The target is a DNA-binding response regulator from the bacterial family Paenibacillaceae. Its binding site is mostly helical, mixing nonpolar patches with charged side chains and short loops.

Target sequence: MIRMIIADDEHITRMGLQSLDWEEEGFELAGLGANGLEALALIRNVKPDLVLTDIKMPGLDGLALMALMQAEQPAIKWVFITAYHQLDYAMAAIKLGAVGFVLKPTDPDEIMAACRKAKQAIEEDRQREAIELGLRHQLKEYSFTLQGMLVPDHEVSKHNEVIALIMDEIELNYQHEMTIAKVADKLHYHPDYLSRLFKKETGENFSDTLTRIRLQKAMDMLADPQRKVFEIASQVGIRDARYFGQLFKKYFGQTPNDFRKMLFVRSDERGDALNDK

Starting design, a 92-residue minibinder with three helices: MSTSFFRWKLSRLQFGMRLLRVAVFILQQNGGSDSDKRVLAEALRQLIKIARYLIKRVESSGDDNEELIRQLREVIREAEDLREEVEESSSS

Backbone model:
């Protein structure tokens, strides 16, 4: 749901705008302001995604409102309602980053089209932020892993042999159900000891390491366009193809299908890194 | 024992290269910030540092493992190329 505020000093205009099918279009109308000061208070309280505002209002006008709020809440998208004689004012708003404007007298279809454009921009921003957050998380986890790789040789030599044995088990058996308990039993260790040792030496728990290795193997298989995504999921030991898609997106910021499309977009460079013929 | 240990660390570096290559591609497609690009470049620098450290440890171990050293050098080359790609995109 996109949270929005409407600001217009004409009562009939506000009521007309309120009556539109905002919820059906994916918007939540969270407030109505009769002037710029009411709109300012609403924006600060509600923290909306979208503001639909008249340009000229008593007191604080819409352009001044946008300029003030860009310092406080720069993610807000702005759509202006303007009269014909105020068109230069609306063009200034666009230059300052507003998504668009709609001329008075307001046409419901034009209002909704402008708000849909703002919604698309908000959704693109949200998708970008989610990908970047996921990426920063993965890089932080990998950076922690790198720090563990510099442990002094003499202290780590016995534990590194155990870690290598665990990693050999994963490499041989990742396609099948695996648990630290099964690995510990096979290697003649207590499960709690092996679990704690693995986390200490590698910086991640066994289940996360197994997932990461399965996803690495899946990345290699995605380069073959004849392999279906559900087949790849099964072959790397993740039986639920939907869950596989969710894990892959969590780790790489894209679905398996979108990742595959990305590989083919770079077809003239594809053979150097990922293409196996 | 030491060969298996170094093989395991190489595997971790190779996974890291795949992660970073995907991350660079996604950020280039989405217009990643200069701050994000600096984080990627630093991660690549750390990866190169670790790979160079491992080469020295393998060479000092006395074991003749030319293939392992070759693979570590390939990781370094790939990481250096990717870091240059990241830095070029930040200047545009």
């Amino acid at each position: 749901m996109i949270r929005m505020i409407i600001a217009d000093d004409e009562h009939i205009t506000r009521m007309g705008l309120q009556s539109l099918d905002w919820e059906e279009e994916g918007f939540e109308l969270a407030g109505l302001g009769a002037n710029g000061l009411e709109a300012l208070a609403l924006i600060r309280n509600v923290k909306p995604d979208l503001v639909l505002t008249d340009i000229k209002m008593p007191g604080l006008d819409g352009l001044a409102l946008m300029a003030l709020m860009q310092a406080e809440q720069p993610a807000i998208k702005w759509v202006f309602i303007t009269a014909y004689h105020q068109l230069d004012y609306a063009m200034a708003a666009i230059k300052l980053g507003a998504v668009g404007f709609v001329l008075k007298p307001t046409d419901p279809d034009e209002i909704m089209a402008a708000c849909r454009k703002a919604k698309q921009a908000i959704e693109e921003d949200r998708q970008r932020e989610a990908i970047e957050l996921g990426l920063r998380h993965q890089l932080k986890e990998y950076s922690f892993t790198l720090q563990g790789m510099l442990v002094p040789d003499h202290e780590v030599s016995k534990h590194n042999e155990v870690i290598a044995l665990i990693m050999d088990e994963i490499e041989l058996n990742y396609q099948h159900e695996m648990t630290i308990a099964k690995v510990a039993d096979k290697l003649h260790y207590h499960p709690d000891y092996l679990s704690r040792l693995f986390k200490k030496e590698t910086g991640e728990n066994f289940s996360d390491t197994l997932t990461r290795i399965r996803l690495q193997k899946a990345m290699d298989m995605l380069a073959d366009p004849q392999r279906k995504v559900f087949e790849i999921a099964s072959q790397v030991g993740i039986r639920d193809a939907r869950y596989f898609g969710q894990l892959f997106k969590k780790y790489f910021g894209q679905t398996p299908n979108d990742f595959r499309k990305m590989l083919f977009v770079r077809s003239d460079e594809r053979g150097d890194a990922l293409n196996d013929k | 024992m030491s060969t298996s240990f170094f093989r395991w660390k190489l595997s971790r570096l190779q996974f890291g290269m795949r992660l970073l290559r995907v991350a660079v591609f996604i950020l280039q497609q989405n217009g990643g910030s200069d701050s994000d690009k600096r984080v990627l470049a630093e991660a690549l620098r750390q990866l190169i540092k670790i790979a160079r450290y491992l080469i020295k440890r393998v060479e000092s171990s006395g074991d003749d493992n030319e293939e392992l050293i070759r693979q570590l050098r390939e990781v370094i080359r790939e990481a250096e190329d990717l870091r240059e790609e990241v830095e070029e995109s930040s200047s545009s």

All structures and binding outcomes here are computed predictions, not laboratory measurements. Each design is made from, and compared with, the current lead, initially the starting design. Below, residues numbered up to 92 are the binder's, and higher numbers are the target's.

## Design 1: position 53

Problem: Does mutating tyrosine 53 to isoleucine lose or gain affinity?

Solution: Neither is predicted, so the current lead stays. Tyr53, on helix 2, rests against the target's Leu150, which isoleucine only grazes. That contact appears to contribute little.

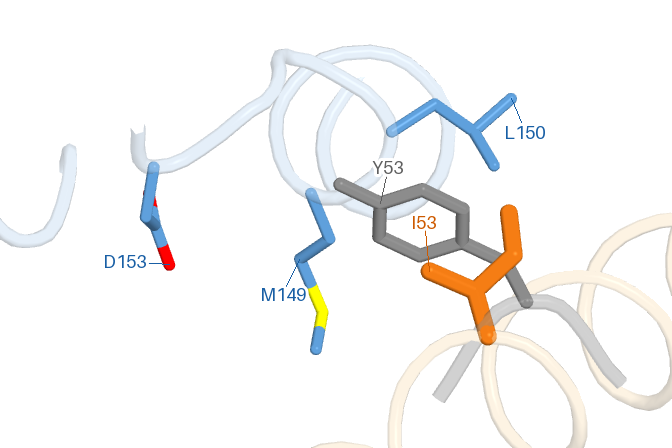
Tyrosine 53 to isoleucine, with the old side chain gray, the new one orange and target residues Met149, Leu150 and Asp153 blue. In every panel, a dashed line is a polar contact in that particular model; some don't hold up in repeat predictions, and the text doesn't count them.

## Design 2: position 13

Problem: What does leucine 13 to aspartate do to complex formation?

Solution: Complex formation is predicted to be disfavoured, and the mutation is dropped. Leu13, on helix 1, lies against Met149 in a target loop. The variant cannot be placed reliably, but a charge probably suits that nonpolar neighbour poorly.

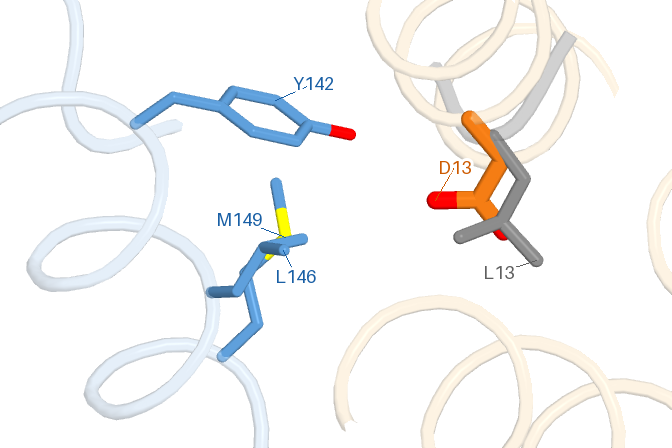
Leucine 13 to aspartate, with target Tyr142, Leu146 and Met149.

## Design 3: position 9

Problem: Does lysine 9 to isoleucine push affinity up or down?

Solution: Down, in the prediction, so lysine stays. Lys9 also meets Met149 from helix 1, and the variant has no dependable binding arrangement. A rigid, hydrophobic side chain may fit here less well than a flexible one with a polar tip.

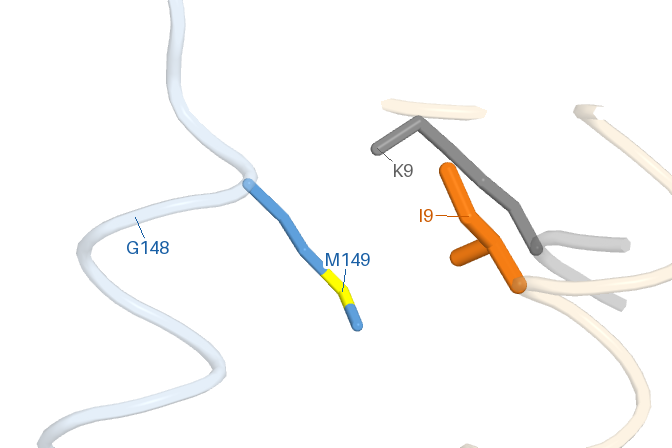
Lysine 9 to isoleucine, with target Gly148 and Met149.

## Design 4: position 43

Problem: Might alanine 43 to phenylalanine make binding poorer?

Solution: No, similar binding is expected, and the current lead stands. Ala43, on helix 2, has no lasting target contact, whereas phenylalanine reaches Leu139, Ser143 and Leu146. Losing Leu40's contact with Leu139 and Gln46's hydrogen bond to Ser143 may offset that gain.

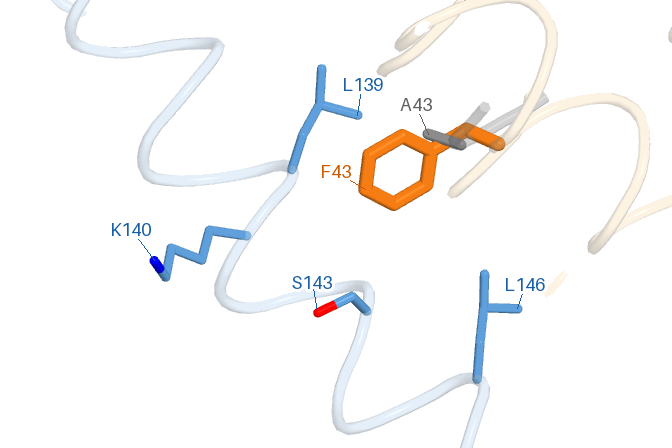
Alanine 43 to phenylalanine, with target Leu139, Ser143 and Leu146.

## Design 5: position 9

Problem: Is lysine 9 to glutamate bad news for binding?

Solution: No, the prediction is neutral, and lysine stays. Glutamate only brushes Met149, and Leu19 loses touch with Phe252. The positive charge at position 9 seems dispensable.

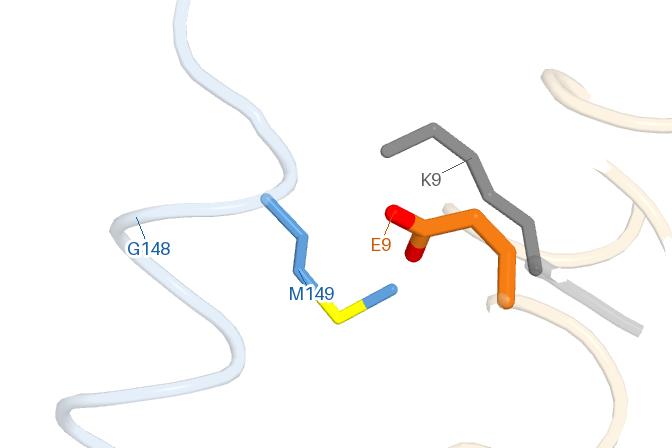
Lysine 9 to glutamate, with target Gly148 and Met149.

## Design 6: positions 8, 9 and 15

Problem: Do tryptophan 8 to phenylalanine, lysine 9 to tryptophan and phenylalanine 15 to tyrosine together improve or spoil binding?

Solution: They are predicted to spoil it, and none is kept. Along the current lead's helix 1, Trp8 touches Met167 and Thr202, Lys9 touches Met149, and Phe15 sits among Arg212, Gln216 and Phe252. The variant's placement is uncertain, and no single mutation can be blamed.

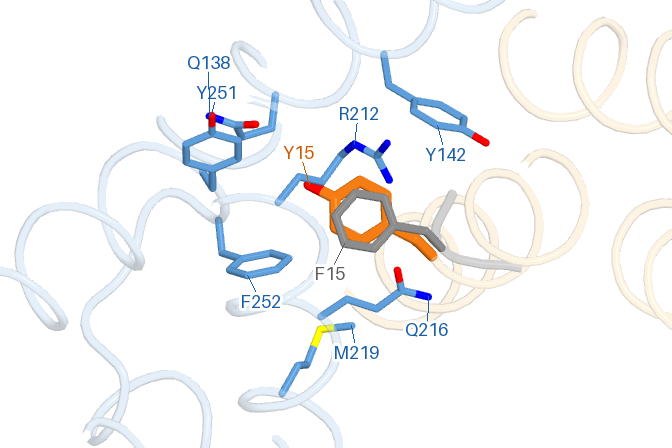
Phenylalanine 15 to tyrosine, with target residues including Arg212, Gln216 and Phe252.

## Design 7: positions 1, 8 and 36

Problem: Is affinity lost or gained with methionine 1 to serine, tryptophan 8 to histidine and aspartate 36 to alanine?

Solution: Neither, as modelled, so the current lead stays. Position 1 hardly meets the target either way. His8 keeps Met167 but loses Thr202. On helix 2, Ala36 gives up a salt bridge to Arg136 but removes a like charge near Glu132, which now hydrogen-bonds with Ser33. Gains and losses may cancel.

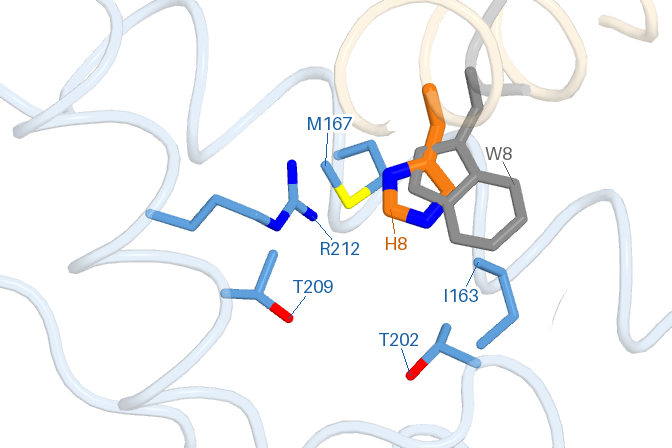
Tryptophan 8 to histidine, with target Ile163, Met167 and Thr202.

## Design 8: position 19

Problem: How does leucine 19 to glutamine affect complex formation?

Solution: It is predicted to be strongly favoured, and this design becomes the current lead. Leu19, on helix 1, lies against Gln138 and Phe252. Glutamine keeps Phe252, meets Tyr142 and hydrogen-bonds to the backbone of Tyr251, which leucine's side chain cannot do. That bond plausibly anchors the helix.

Neighbours adjust too: Arg12 trades a hydrogen bond with Tyr142 for one with Thr145's backbone, Leu20 moves from Leu139 to Tyr142, and Val22 reaches Met262.

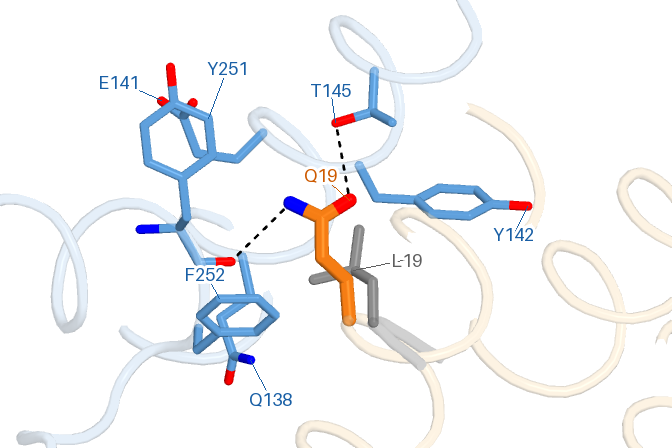
Leucine 19 to glutamine, with target Gln138, Tyr142, Tyr251 and Phe252.

## Design 9: positions 4, 9 and 18

Problem: Which way do serine 4 to alanine, lysine 9 to glutamine and arginine 18 to methionine push affinity?

Solution: Neither direction, by the prediction, so the set is not kept. All three lie on helix 1. Position 4 still touches Ala164, while Gln9 only skims Met149 and Thr202. Met18 retains arginine's contact with Met219 but loses its salt bridge to Asp220 and its hydrogen bond to Gln216's backbone. The individual effects cannot be separated here.

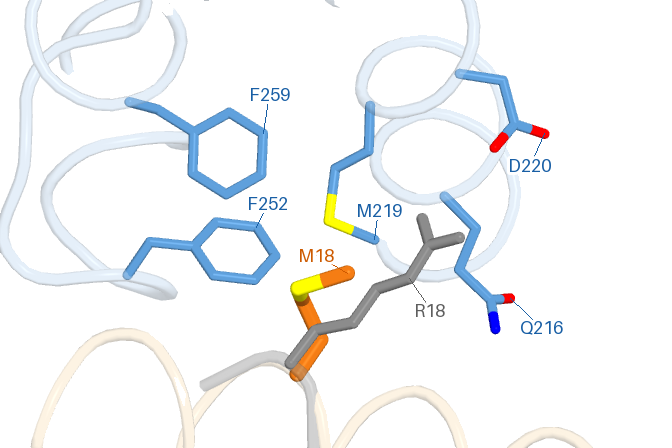
Arginine 18 to methionine, with target Gln216, Met219 and Asp220.

## Design 10: position 8

Problem: Might tryptophan 8 to histidine, on its own, weaken binding?

Solution: Yes, poorer binding is expected, so tryptophan stays. Histidine holds Thr202 but loses Met167, and nearby Arg12 loses contact with Thr145 and Arg212. The larger ring may help seat this end of the helix. Design 7's other mutations, or its different parent, may have masked the cost.

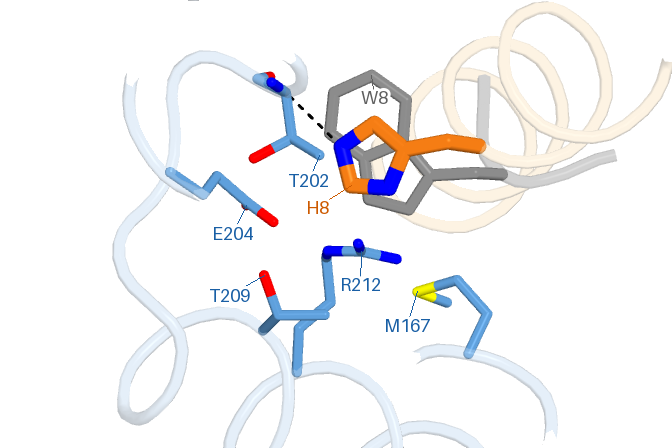
Tryptophan 8 to histidine, with target Met167, Thr202 and Arg212.

## Design 11: positions 15, 20 and 50

Problem: Are phenylalanine 15 to tryptophan, leucine 20 to isoleucine and isoleucine 50 to glycine bad news for binding?

Solution: Yes, predicted binding suffers greatly, and all are dropped. Trp15 keeps phenylalanine's partners, but Ile20 loses Tyr142. On helix 2, Gly50 gives up most of isoleucine's packing against Leu146, Met149 and Leu150, and glycine also tends to destabilise helices. Lost nonpolar packing is a plausible cause, though no mutation is isolated.

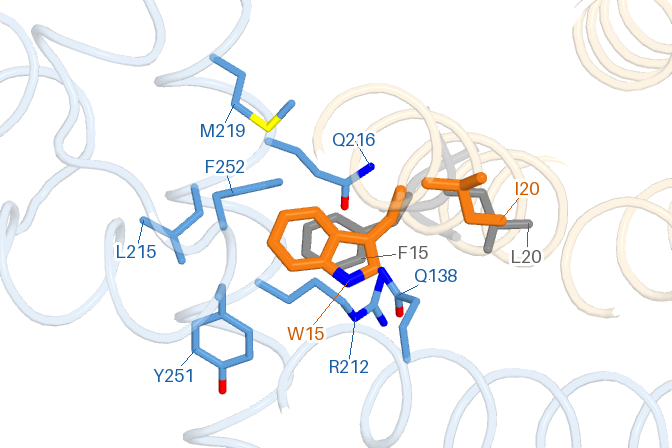
Phenylalanine 15 to tryptophan and leucine 20 to isoleucine, with target residues including Gln138, Arg212, Tyr251 and Phe252.

## Design 12: position 18

Problem: Does arginine 18 to methionine alone improve or spoil binding?

Solution: It improves predicted binding, and this design becomes the current lead. Methionine forfeits arginine's polar links to Gln216 and Asp220, keeps Met219 and reaches Phe252 and Phe259. Phe15 also gains Met219. A flexible nonpolar chain seems to suit this aromatic patch better than a charged one. Met18 lacks those aromatic contacts in design 9, which may explain the different outcome.

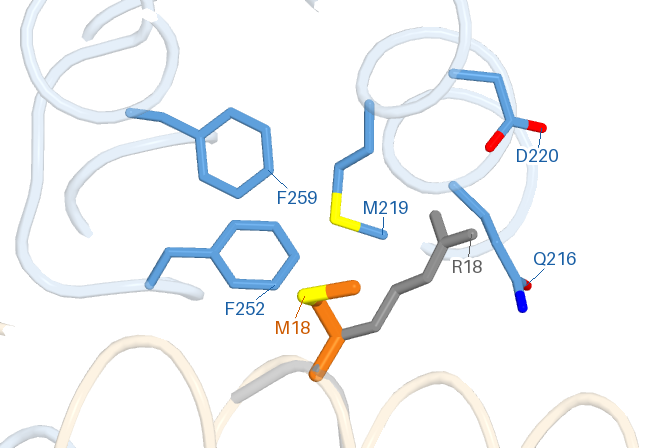
Arginine 18 to methionine, with target Met219, Asp220, Phe252 and Phe259.

## Design 13: position 8

Problem: With Met18 in place, does tryptophan 8 to histidine lose or gain affinity?

Solution: It loses predicted affinity, so tryptophan stays. Histidine touches both Met167 and Thr202, as tryptophan does, so its own partners do not explain the drop. Further along, Arg12 loses a hydrogen bond to Gln147's backbone, and Phe15 and Gln19 lose Thr145, again suggesting that tryptophan helps seat the helix.

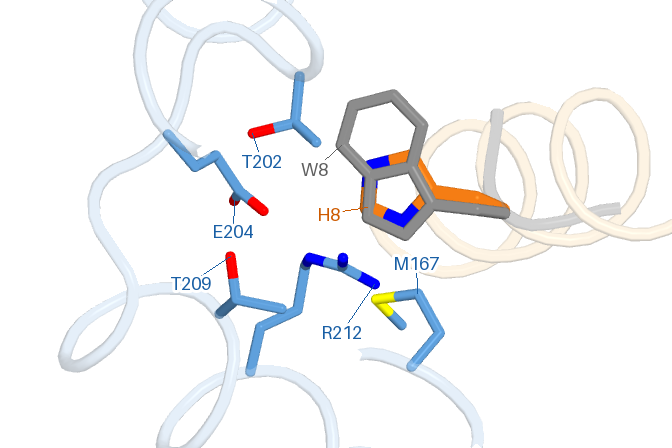
Tryptophan 8 to histidine, with target Met167, Thr202 and Glu204.

## Design 14: position 25

Problem: What would you predict for complex formation after mutating phenylalanine 25 to tyrosine?

Solution: It is predicted to be about the same, and the current lead stands. Either ring, late in helix 1, rests on Met262. Tyrosine loses Val265, and Lys9 and Phe15 slip from Met149 and Thr145 respectively, apparently at little cost.

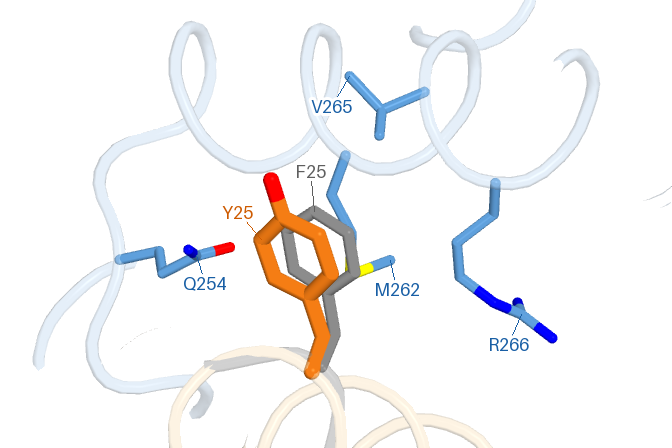
Phenylalanine 25 to tyrosine, with target Met262, Val265 and Arg266.

## Design 15: positions 4, 22 and 40

Problem: Do serine 4 to alanine, valine 22 to alanine and leucine 40 to phenylalanine move affinity up or down?

Solution: Up, as computed, and all three enter the current lead. Ala4 keeps serine's contact with Ala164. On helix 1, Ala22 loses valine's contact with Met262 but stays against Phe252 and Phe259, and its backbone hydrogen-bonds to Gln254. On helix 2, Phe40 spans Leu135 and Leu139, where leucine reached only Leu135.

Nearby, Ala23 gains Gln138, and Ile26 gains Leu135 and Gly253. A smaller residue at 22 may let the helix settle closer while the larger one at 40 fills space, but the credit belongs to the set.

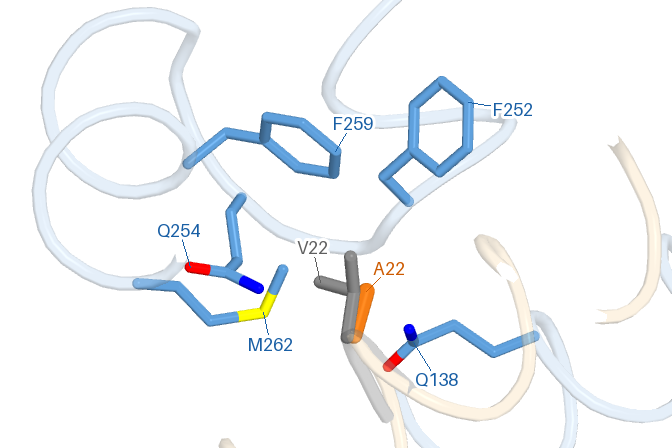
Valine 22 to alanine, with target Phe252, Gln254, Phe259 and Met262.

## Design 16: position 2

Problem: Should we expect poorer binding from serine 2 to asparagine?

Solution: No, similar binding is expected, and serine stays. Both side chains, in the binder's opening loop, merely brush Asn160. Met1 loses contact with Asp153, seemingly without consequence.

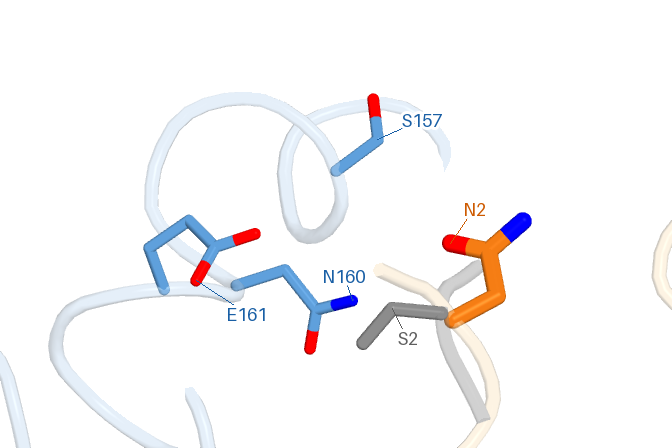
Serine 2 to asparagine, with target Ser157, Asn160 and Glu161.

## Design 17: position 53

Problem: Is tyrosine 53 to asparagine bad news for binding?

Solution: No, the predicted effect is neutral, and the current lead stands. Asparagine gives up tyrosine's contact with Leu150 and finds no stable replacement. As in design 1, this position looks peripheral.

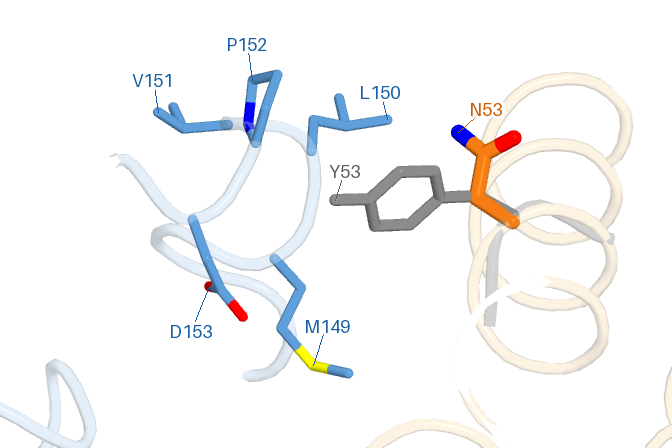
Tyrosine 53 to asparagine, with target Met149, Leu150 and Asp153.

## What this target wants

Design 15 is the best overall and is predicted to bind far better than the start. It carries serine 4 to alanine, arginine 18 to methionine, leucine 19 to glutamine, valine 22 to alanine and leucine 40 to phenylalanine.

Final sequence: MSTAFFRWKLSRLQFGMMQLRAAVFILQQNGGSDSDKRVFAEALRQLIKIARYLIKRVESSGDDNEELIRQLREVIREAEDLREEVEESSSS

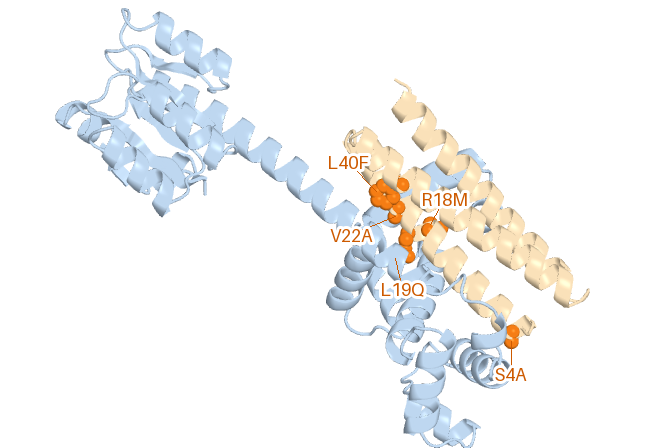
The final complex, with the target pale blue, the binder pale orange and side chains that differ from the start as orange spheres.

The predictions favour an interface carried mainly by helix 1. The clearest preferences are a large aromatic Trp8 against Met167 and Thr202, a nonpolar Leu13 against Met149, a flexible nonpolar Met18 against Met219, Phe252 and Phe259, and a polar Gln19 that hydrogen-bonds to Thr145 and the backbone of Tyr251. Arg12 bonds to the target's backbone and Phe15 packs broadly around Tyr251 and Phe252, though neither is tested alone.

Small alanines at 4 and 22 and an aromatic Phe40 are favoured as a group. Helix 2 adds nonpolar cover, with Phe40 on Leu135 and Leu139 and Ile50 on Leu146, Met149 and Leu150. Positions 2, 25, 43 and 53 tolerate the mutations tried without benefiting.

The predictions argue against aspartate at 13, histidine at 8 and isoleucine at 9, where long polar side chains are tolerated. Tryptophan at 9, larger rings at 15, phenylalanine at 8, isoleucine at 20 and glycine at 50 also deserve caution, though they appear only within combinations predicted to weaken binding.